# Side-chain changes in a minibinder against a Cytophagales response regulator

The target was a response regulator from Cytophagales.

Target sequence: MNEKINKLECVLLIDDDEATNFYHKIILKEECTQVHVQAVSSAKEGLDFLLGRETFADSPKPGIIFLDINMPGMNGWDFLAKYNELSSDIHERSVIAMLTTSINPDDRERATAIPVVKEFVHKPLTPEVFKKIVQKNFAD

Starting binder sequence: MSKREKFLLEVAKFLKEDFPNVSEPKIYEIVMKAARKLKDFDKASDEEFIRMMDEVLKEVKKLQ

This is the structural model for those sequences.
Amino acid sequence: MNEKINKLECVLLIDDDEATNFYHKIILKEECTQVHVQAVSSAKEGLDFLLGRETFADSPKPGIIFLDINMPGMNGWDFLAKYNELSSDIHERSVIAMLTTSINPDDRERATAIPVVKEFVHKPLTPEVFKKIVQKNFAD
Amino acid sequence: MSKREKFLLEVAKFLKEDFPNVSEPKIYEIVMKAARKLKDFDKASDEEFIRMMDEVLKEVKKLQ
Repeated sequence: MNEKINKLECVLLIDDDEATNFYHKIILKEECTQVHVQAVSSAKEGLDFLLGRETFADSPKPGIIFLDINMPGMNGWDFLAKYNELSSDIHERSVIAMLTTSINPDDRERATAIPVVKEFVHKPLTPEVFKKIVQKNFAD
Repeated sequence: MSKREKFLLEVAKFLKEDFPNVSEPKIYEIVMKAARKLKDFDKASDEEFIRMMDEVLKEVKKLQ
């Protein structure tokens, strides 16, 4: 019996493009006004958020992580390698949706082979795609 | 106020949360100016909106 995450309280957006992060924040806040939407501009900041480091000590734990593939320095794949080293209770709380500007077969195959990655979708995120991800992974 | 103007006012309210030292009316002015550069607001692609937002962020940061 598959156990869905009971309630979505927080969404984490990891993307180095500030305008994209802000656009996604607007869309998500209009769809779910009660959900905390945290945008960070680097994979390192994303890890800091998950681990409660720096200014994030009292932040809610994300139920969804929207992860951009192509970021300078630590890219989305590098983030996933670090994420995989984190404790299993973090993995059980979160759904990772990878975002890409161009879906190629190699990236899709690679993402499909990573168990923690539940979704692989085209950027930019739309309200319809967000609703489908929530419906699939979270209980009403 | 038109539906377009109401939407852009909501965008300005969201931006105010990230730029508390810039007045909301000034942010709205910047948003409206950037939005007028779109050929057809009602048919603008998501990418066009993101590029509009990039311009808006650039201008708002100058006032910070």

Every structure and binding effect described here was computed, not measured.

## L57A

When L57A was applied to the starting binder, predicted binding fell sharply. L57, in the binder's third helix, had rested against target E18 and A19, and the mutant could not be placed reliably on the target. Alanine was probably too short to reproduce leucine's fit, and the starting sequence remained the working design.

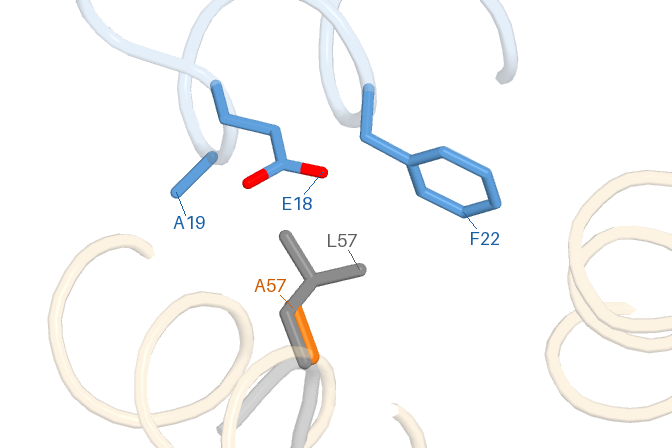
L57A laid onto the earlier design's pose, with the old side chain gray, the new one orange, and target E18, A19 and F22 blue. Here and below, any dashes link polar atoms that lie close in one sampled model; the text follows the consensus of the predictions, so the two can differ.

## L15Y

The L15Y mutant's predicted binding fell far short of the working design's. L15, in the binder's first helix, had leaned on target F22, but with tyrosine no convincing complex emerged. The larger, hydroxyl-bearing ring may not have fitted beside that phenylalanine, and leucine stayed.

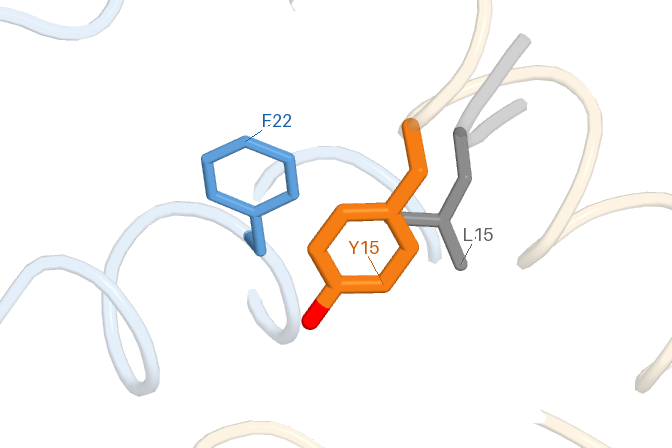
L15Y beside target F22.

## F7Q

Against the working design, F7Q was predicted to make a far better binder. In helix 1, F7 had only brushed target E30, whereas Q7 lightly touched target Y23, I26 and I27. Binder V11 gained contact with target F22 and binder M53 with target Y23, although binder D18 lost its salt bridge to target K25.

Replacing a bulky ring with a flexible, neutral amide may have let the neighbouring hydrophobic residues settle closer. F7Q was carried forward.

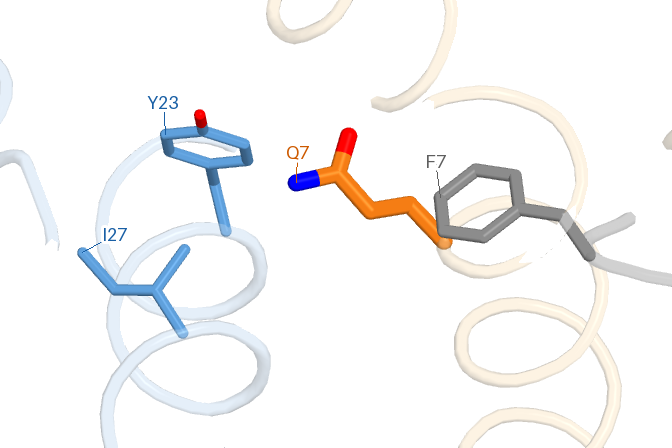
F7Q near target Y23 and I27, with the old binder laid onto the new pose.

## D46N+E47L+K61R

With D46N+E47L+K61R applied to helix 3, predicted binding went down. N46 kept the hydrogen bond to target Y23 but lay against that residue instead of target P124. L47 grazed P124, where E47 had made no steady contact, and R61 preserved the salt bridge to target E18.

Binder D18 regained its salt bridge, while binder M53 and D54 lost contact with target Y23 and A19, respectively. No single change could be blamed, and none was kept.

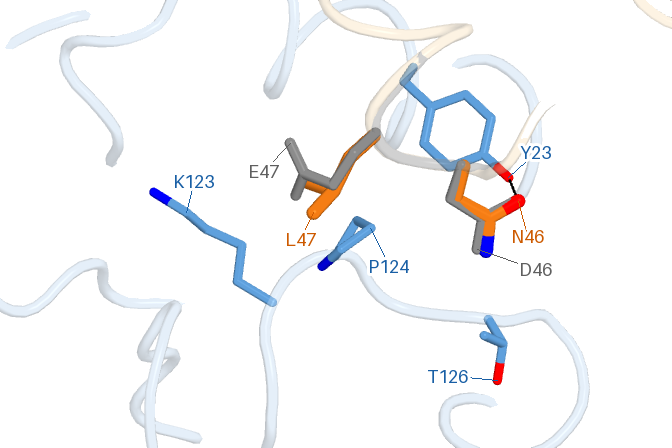
D46N and E47L with target Y23, K123, P124 and T126.

## Q7K+I50V+L57K

In predicted binding, Q7K+I50V+L57K greatly underperformed the working design, and it gave no dependable bound structure. Binder I50 had contacted target A19, Y23 and P124, and binder L57 had covered target E18, A19 and F22. Shortening one and charging the other plausibly disrupted this mostly hydrophobic patch, though the lysine replacing the lightly engaged Q7 may also have contributed.

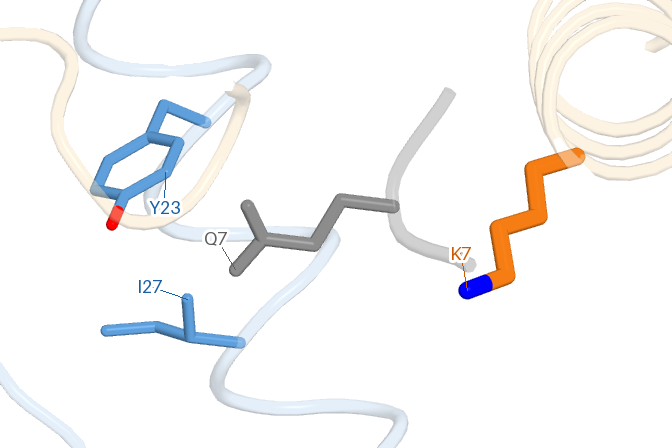
Q7K near target Y23 and I27, with the mutant laid onto the earlier design's pose.

## V11L+F14E+I50Y

V11L+F14E+I50Y was predicted to leave a far poorer binder than the working design, with no clear placement on the target. Binder V11 and F14 had both met target F22 and I26, with F14 also reaching target K29. Glutamate would suit that greasy surface badly, and larger side chains at binder positions 11 and 50 might crowd the interface, but these effects could not be separated.

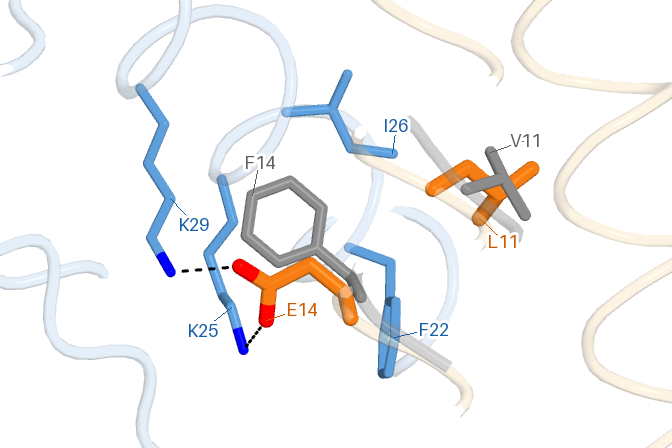
F14E and V11L with target F22, K25, I26 and K29.

## F19Y

When F19Y was applied, predicted binding stayed about flat. F19 sat in a binder loop without steady target contact, and tyrosine only skimmed target E18. An extra hydroxyl at the rim apparently mattered little, and the change was not kept.

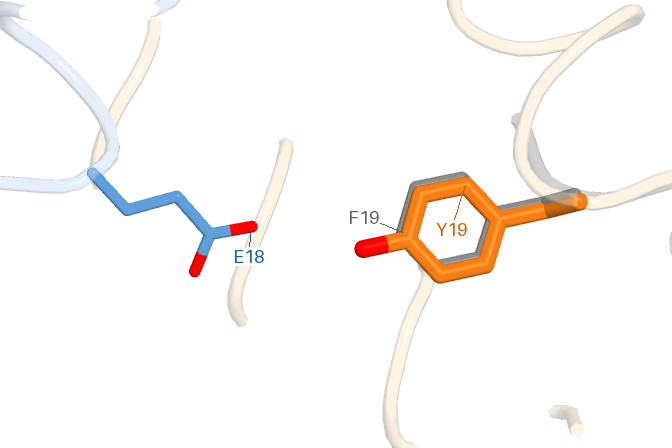
F19Y beside target E18.

## D18Y+D54F+K61R

The D18Y+D54F+K61R mutant trailed the working design badly in predicted binding and had no trustworthy bound arrangement. Binder D18 had lightly touched target F22 and K25, binder D54 had sat against target A19, and binder K61 had paired with target E18. Arginine had preserved that pairing earlier, so the new rings were likelier culprits, although neither was tested alone.

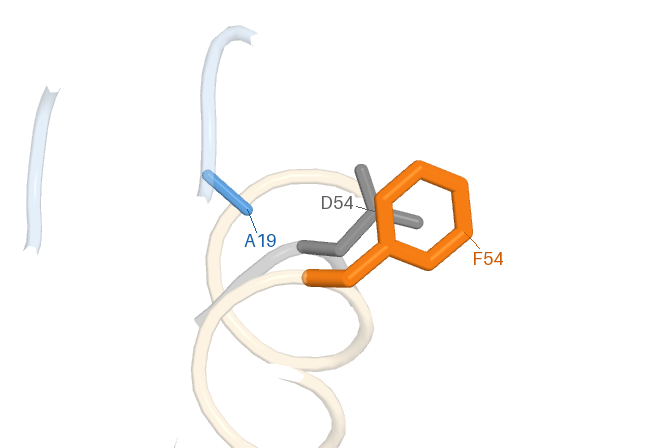
D54F beside target A19.

## R4Y

Against the working design, R4Y was predicted to give a much poorer binder. R4, in helix 1, had grazed target Y23, whereas tyrosine made no lasting contact. Binder D54 also lost contact with target A19, while binder D18 regained its salt bridge to target K25. These modest shifts did not explain so large a drop.

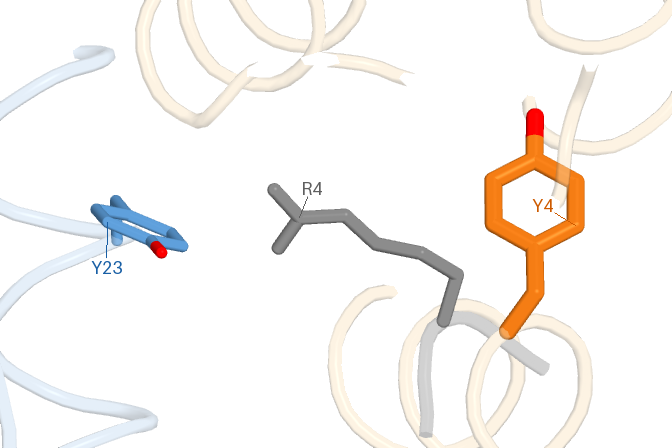
R4Y near target Y23.

## F49Y

With F49Y applied, predicted binding dropped steeply. Both rings at this helix 3 position lay against target Y23, but binder M53 lost contact with target F22. The added hydroxyl may have been costly to bury or may have nudged the helix, so phenylalanine stayed.

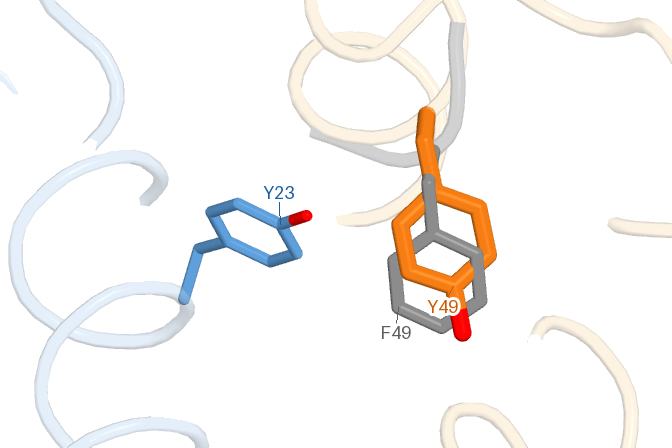
F49Y beside target Y23.

## D46S

The D46S mutant's computed binding lagged far behind the working design's. Serine kept the hydrogen bond to target Y23 and the contact with target P124, and also lay against Y23. Binder I50 gained target T20, while binder M53 traded target Y23 for A19.

The contacts offered no clear explanation. Since the mutant containing D46N also fared worse, aspartate's negative charge may have mattered.

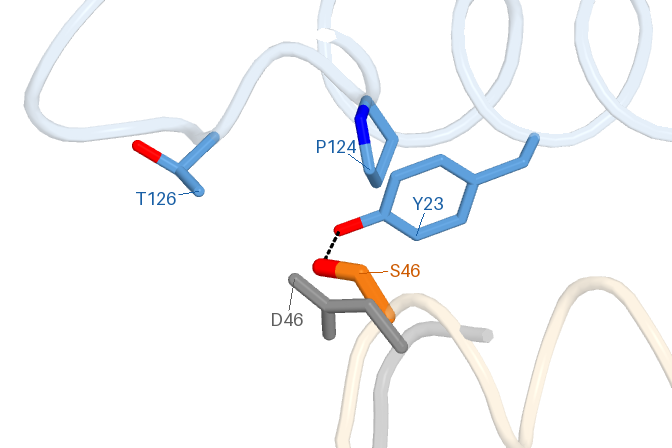
D46S with target Y23, P124 and T126.

## V11I+F49Y+K61E

V11I+F49Y+K61E was predicted to leave the binder far weaker than the working design, and no reliable complex was found. F49Y had already been harmful alone. K61E replaced the salt bridge to target E18 with a likely repulsion, and V11I added bulk against target F22 and I26, but their shares of the loss were unknown.

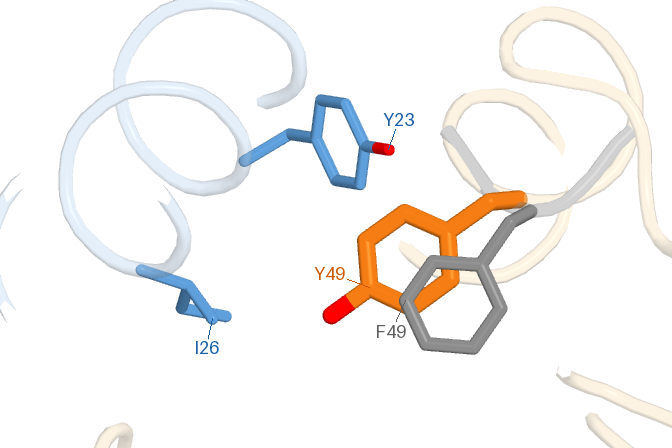
F49Y near target Y23 and I26, with the mutant laid onto the earlier design's pose.

## E10F+A12F+D54N

When E10F+A12F+D54N was applied, predicted binding went up. In helix 1, E10 had merely brushed target I26, whereas F10 spread across target I26, K29 and E30. Binder position 12 made no steady contact before or after. In helix 3, N54 removed a negative charge near target D17 while touching target A19 more lightly.

Binder Q7 now lay against target I26 and E30 and hydrogen-bonded to E30, although binder V11 lost target I26 and binder M53 lost target Y23. Broader hydrophobic coverage and reduced repulsion could both have helped, but neither was isolated. All three changes joined F7Q in the working design.

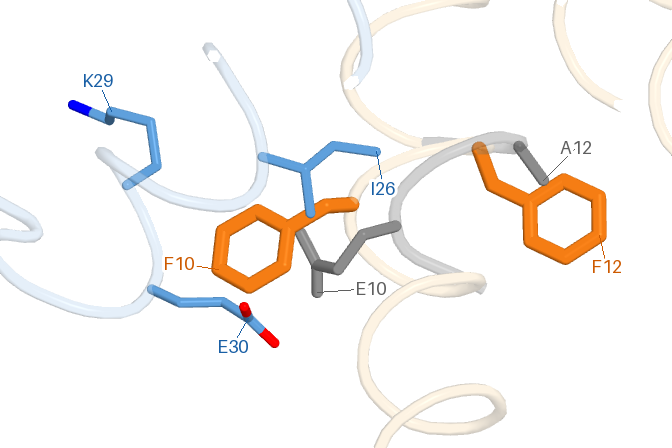
E10F and A12F with target I26, K29 and E30.

## I50F

In predicted binding, I50F greatly underperformed the new working design. Binder I50 had nestled among target A19, Y23 and P124, and the mutant had no well-defined position on the target. That space probably could not take an aromatic ring, consistent with the earlier mutant containing I50Y.

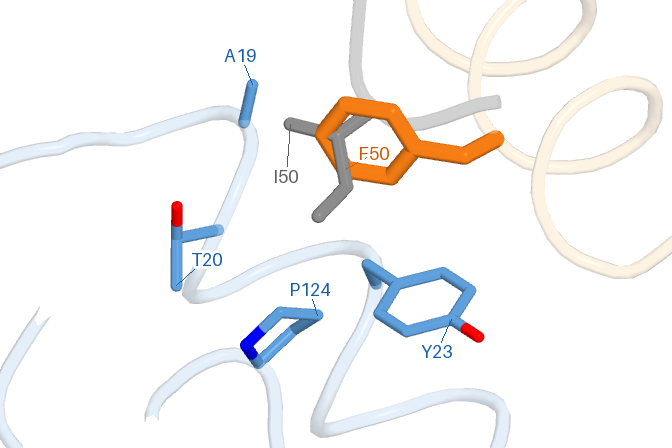
I50F with target A19, T20, Y23 and P124.

## Q7R

Against the working design, Q7R was predicted to make a far poorer binder. Arginine still met target I26 and replaced the hydrogen bond to target E30 with a salt bridge, and binder F49 gained contact with I26. However, binder R4 lost a hydrogen bond it had by then formed to target Y23, and binder F14 lost target K29. The longer, charged side chain may have cost its neighbours more than the salt bridge returned.

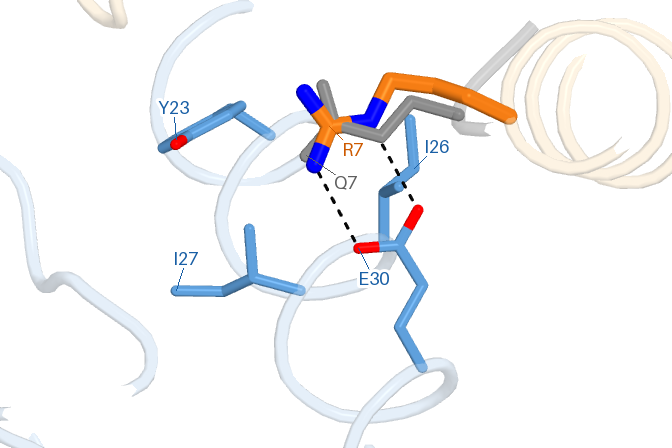
Q7R with target Y23, I26, I27 and E30.

## L57F

With L57F applied, predicted binding fell heavily. Leucine had fitted against target E18, A19 and F22, whereas phenylalanine yielded no credible complex. Together with L57A, this suggested that hydrophobicity alone was insufficient here and that leucine's size and shape mattered.

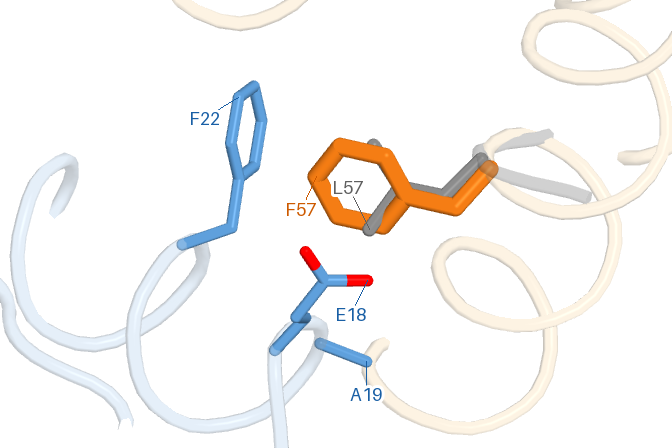
L57F with target E18, A19 and F22.

## M53I

The M53I mutant outperformed the working design in predicted binding. M53, in helix 3, had contacted only target F22, while isoleucine engaged target A19, F22 and Y23 together. Its branched, less flexible side chain probably filled this hydrophobic spot more steadily, and the change was kept.

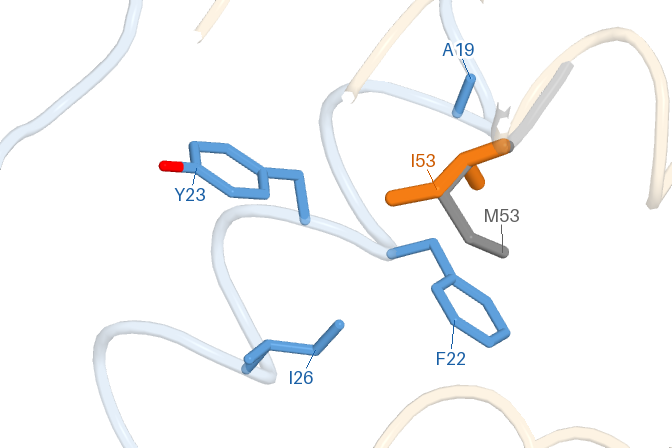
M53I with target A19, F22, Y23 and I26.

## F7Q+E10F+A12F+M53I+D54N

The best design combined these changes. It had a confidently modelled interface and was predicted to bind far better than the start.

Final binder sequence: MSKREKQLLFVFKFLKEDFPNVSEPKIYEIVMKAARKLKDFDKASDEEFIRMINEVLKEVKKLQ

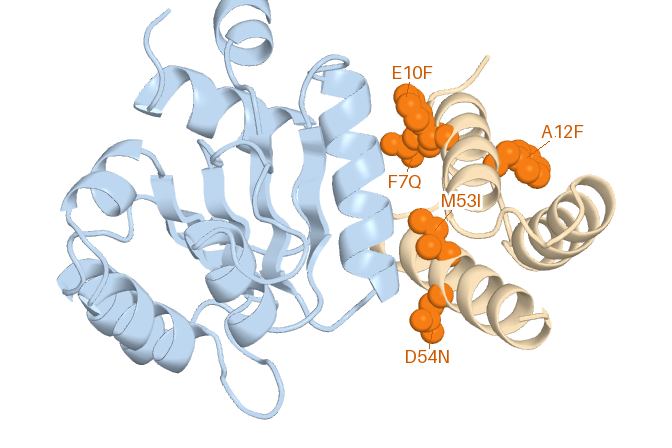
The whole final complex, with the target pale blue, the binder pale orange and side chains that differ from the start as orange spheres.

## What this target wants from a binder

The predictions favored closely fitted hydrophobic side chains over the target helix bearing A19, F22, Y23 and I26. Binder helix 1 supplied aromatic F10 and F14 and aliphatic V11 and L15. Helix 3 supplied F49 against target Y23, along with branched I50, I53 and L57.

Around this core, the favored binder had R4 and D46 hydrogen-bonding to target Y23, neutral Q7 hydrogen-bonding to target E30, and positive K61 pairing with target E18. Binder F10 and neutral N54 were supported only as part of a combined change.

The predictions argued against aromatic rings at binder positions 4, 7, 15, 50 and 57, a hydroxyl on F49, alanine at 57, serine at 46 and arginine at 7. Mutants that put charges into the hydrophobic core also fared badly, though always alongside other changes. Overall, the predictions favored a snug nonpolar core edged with well-matched polar partners.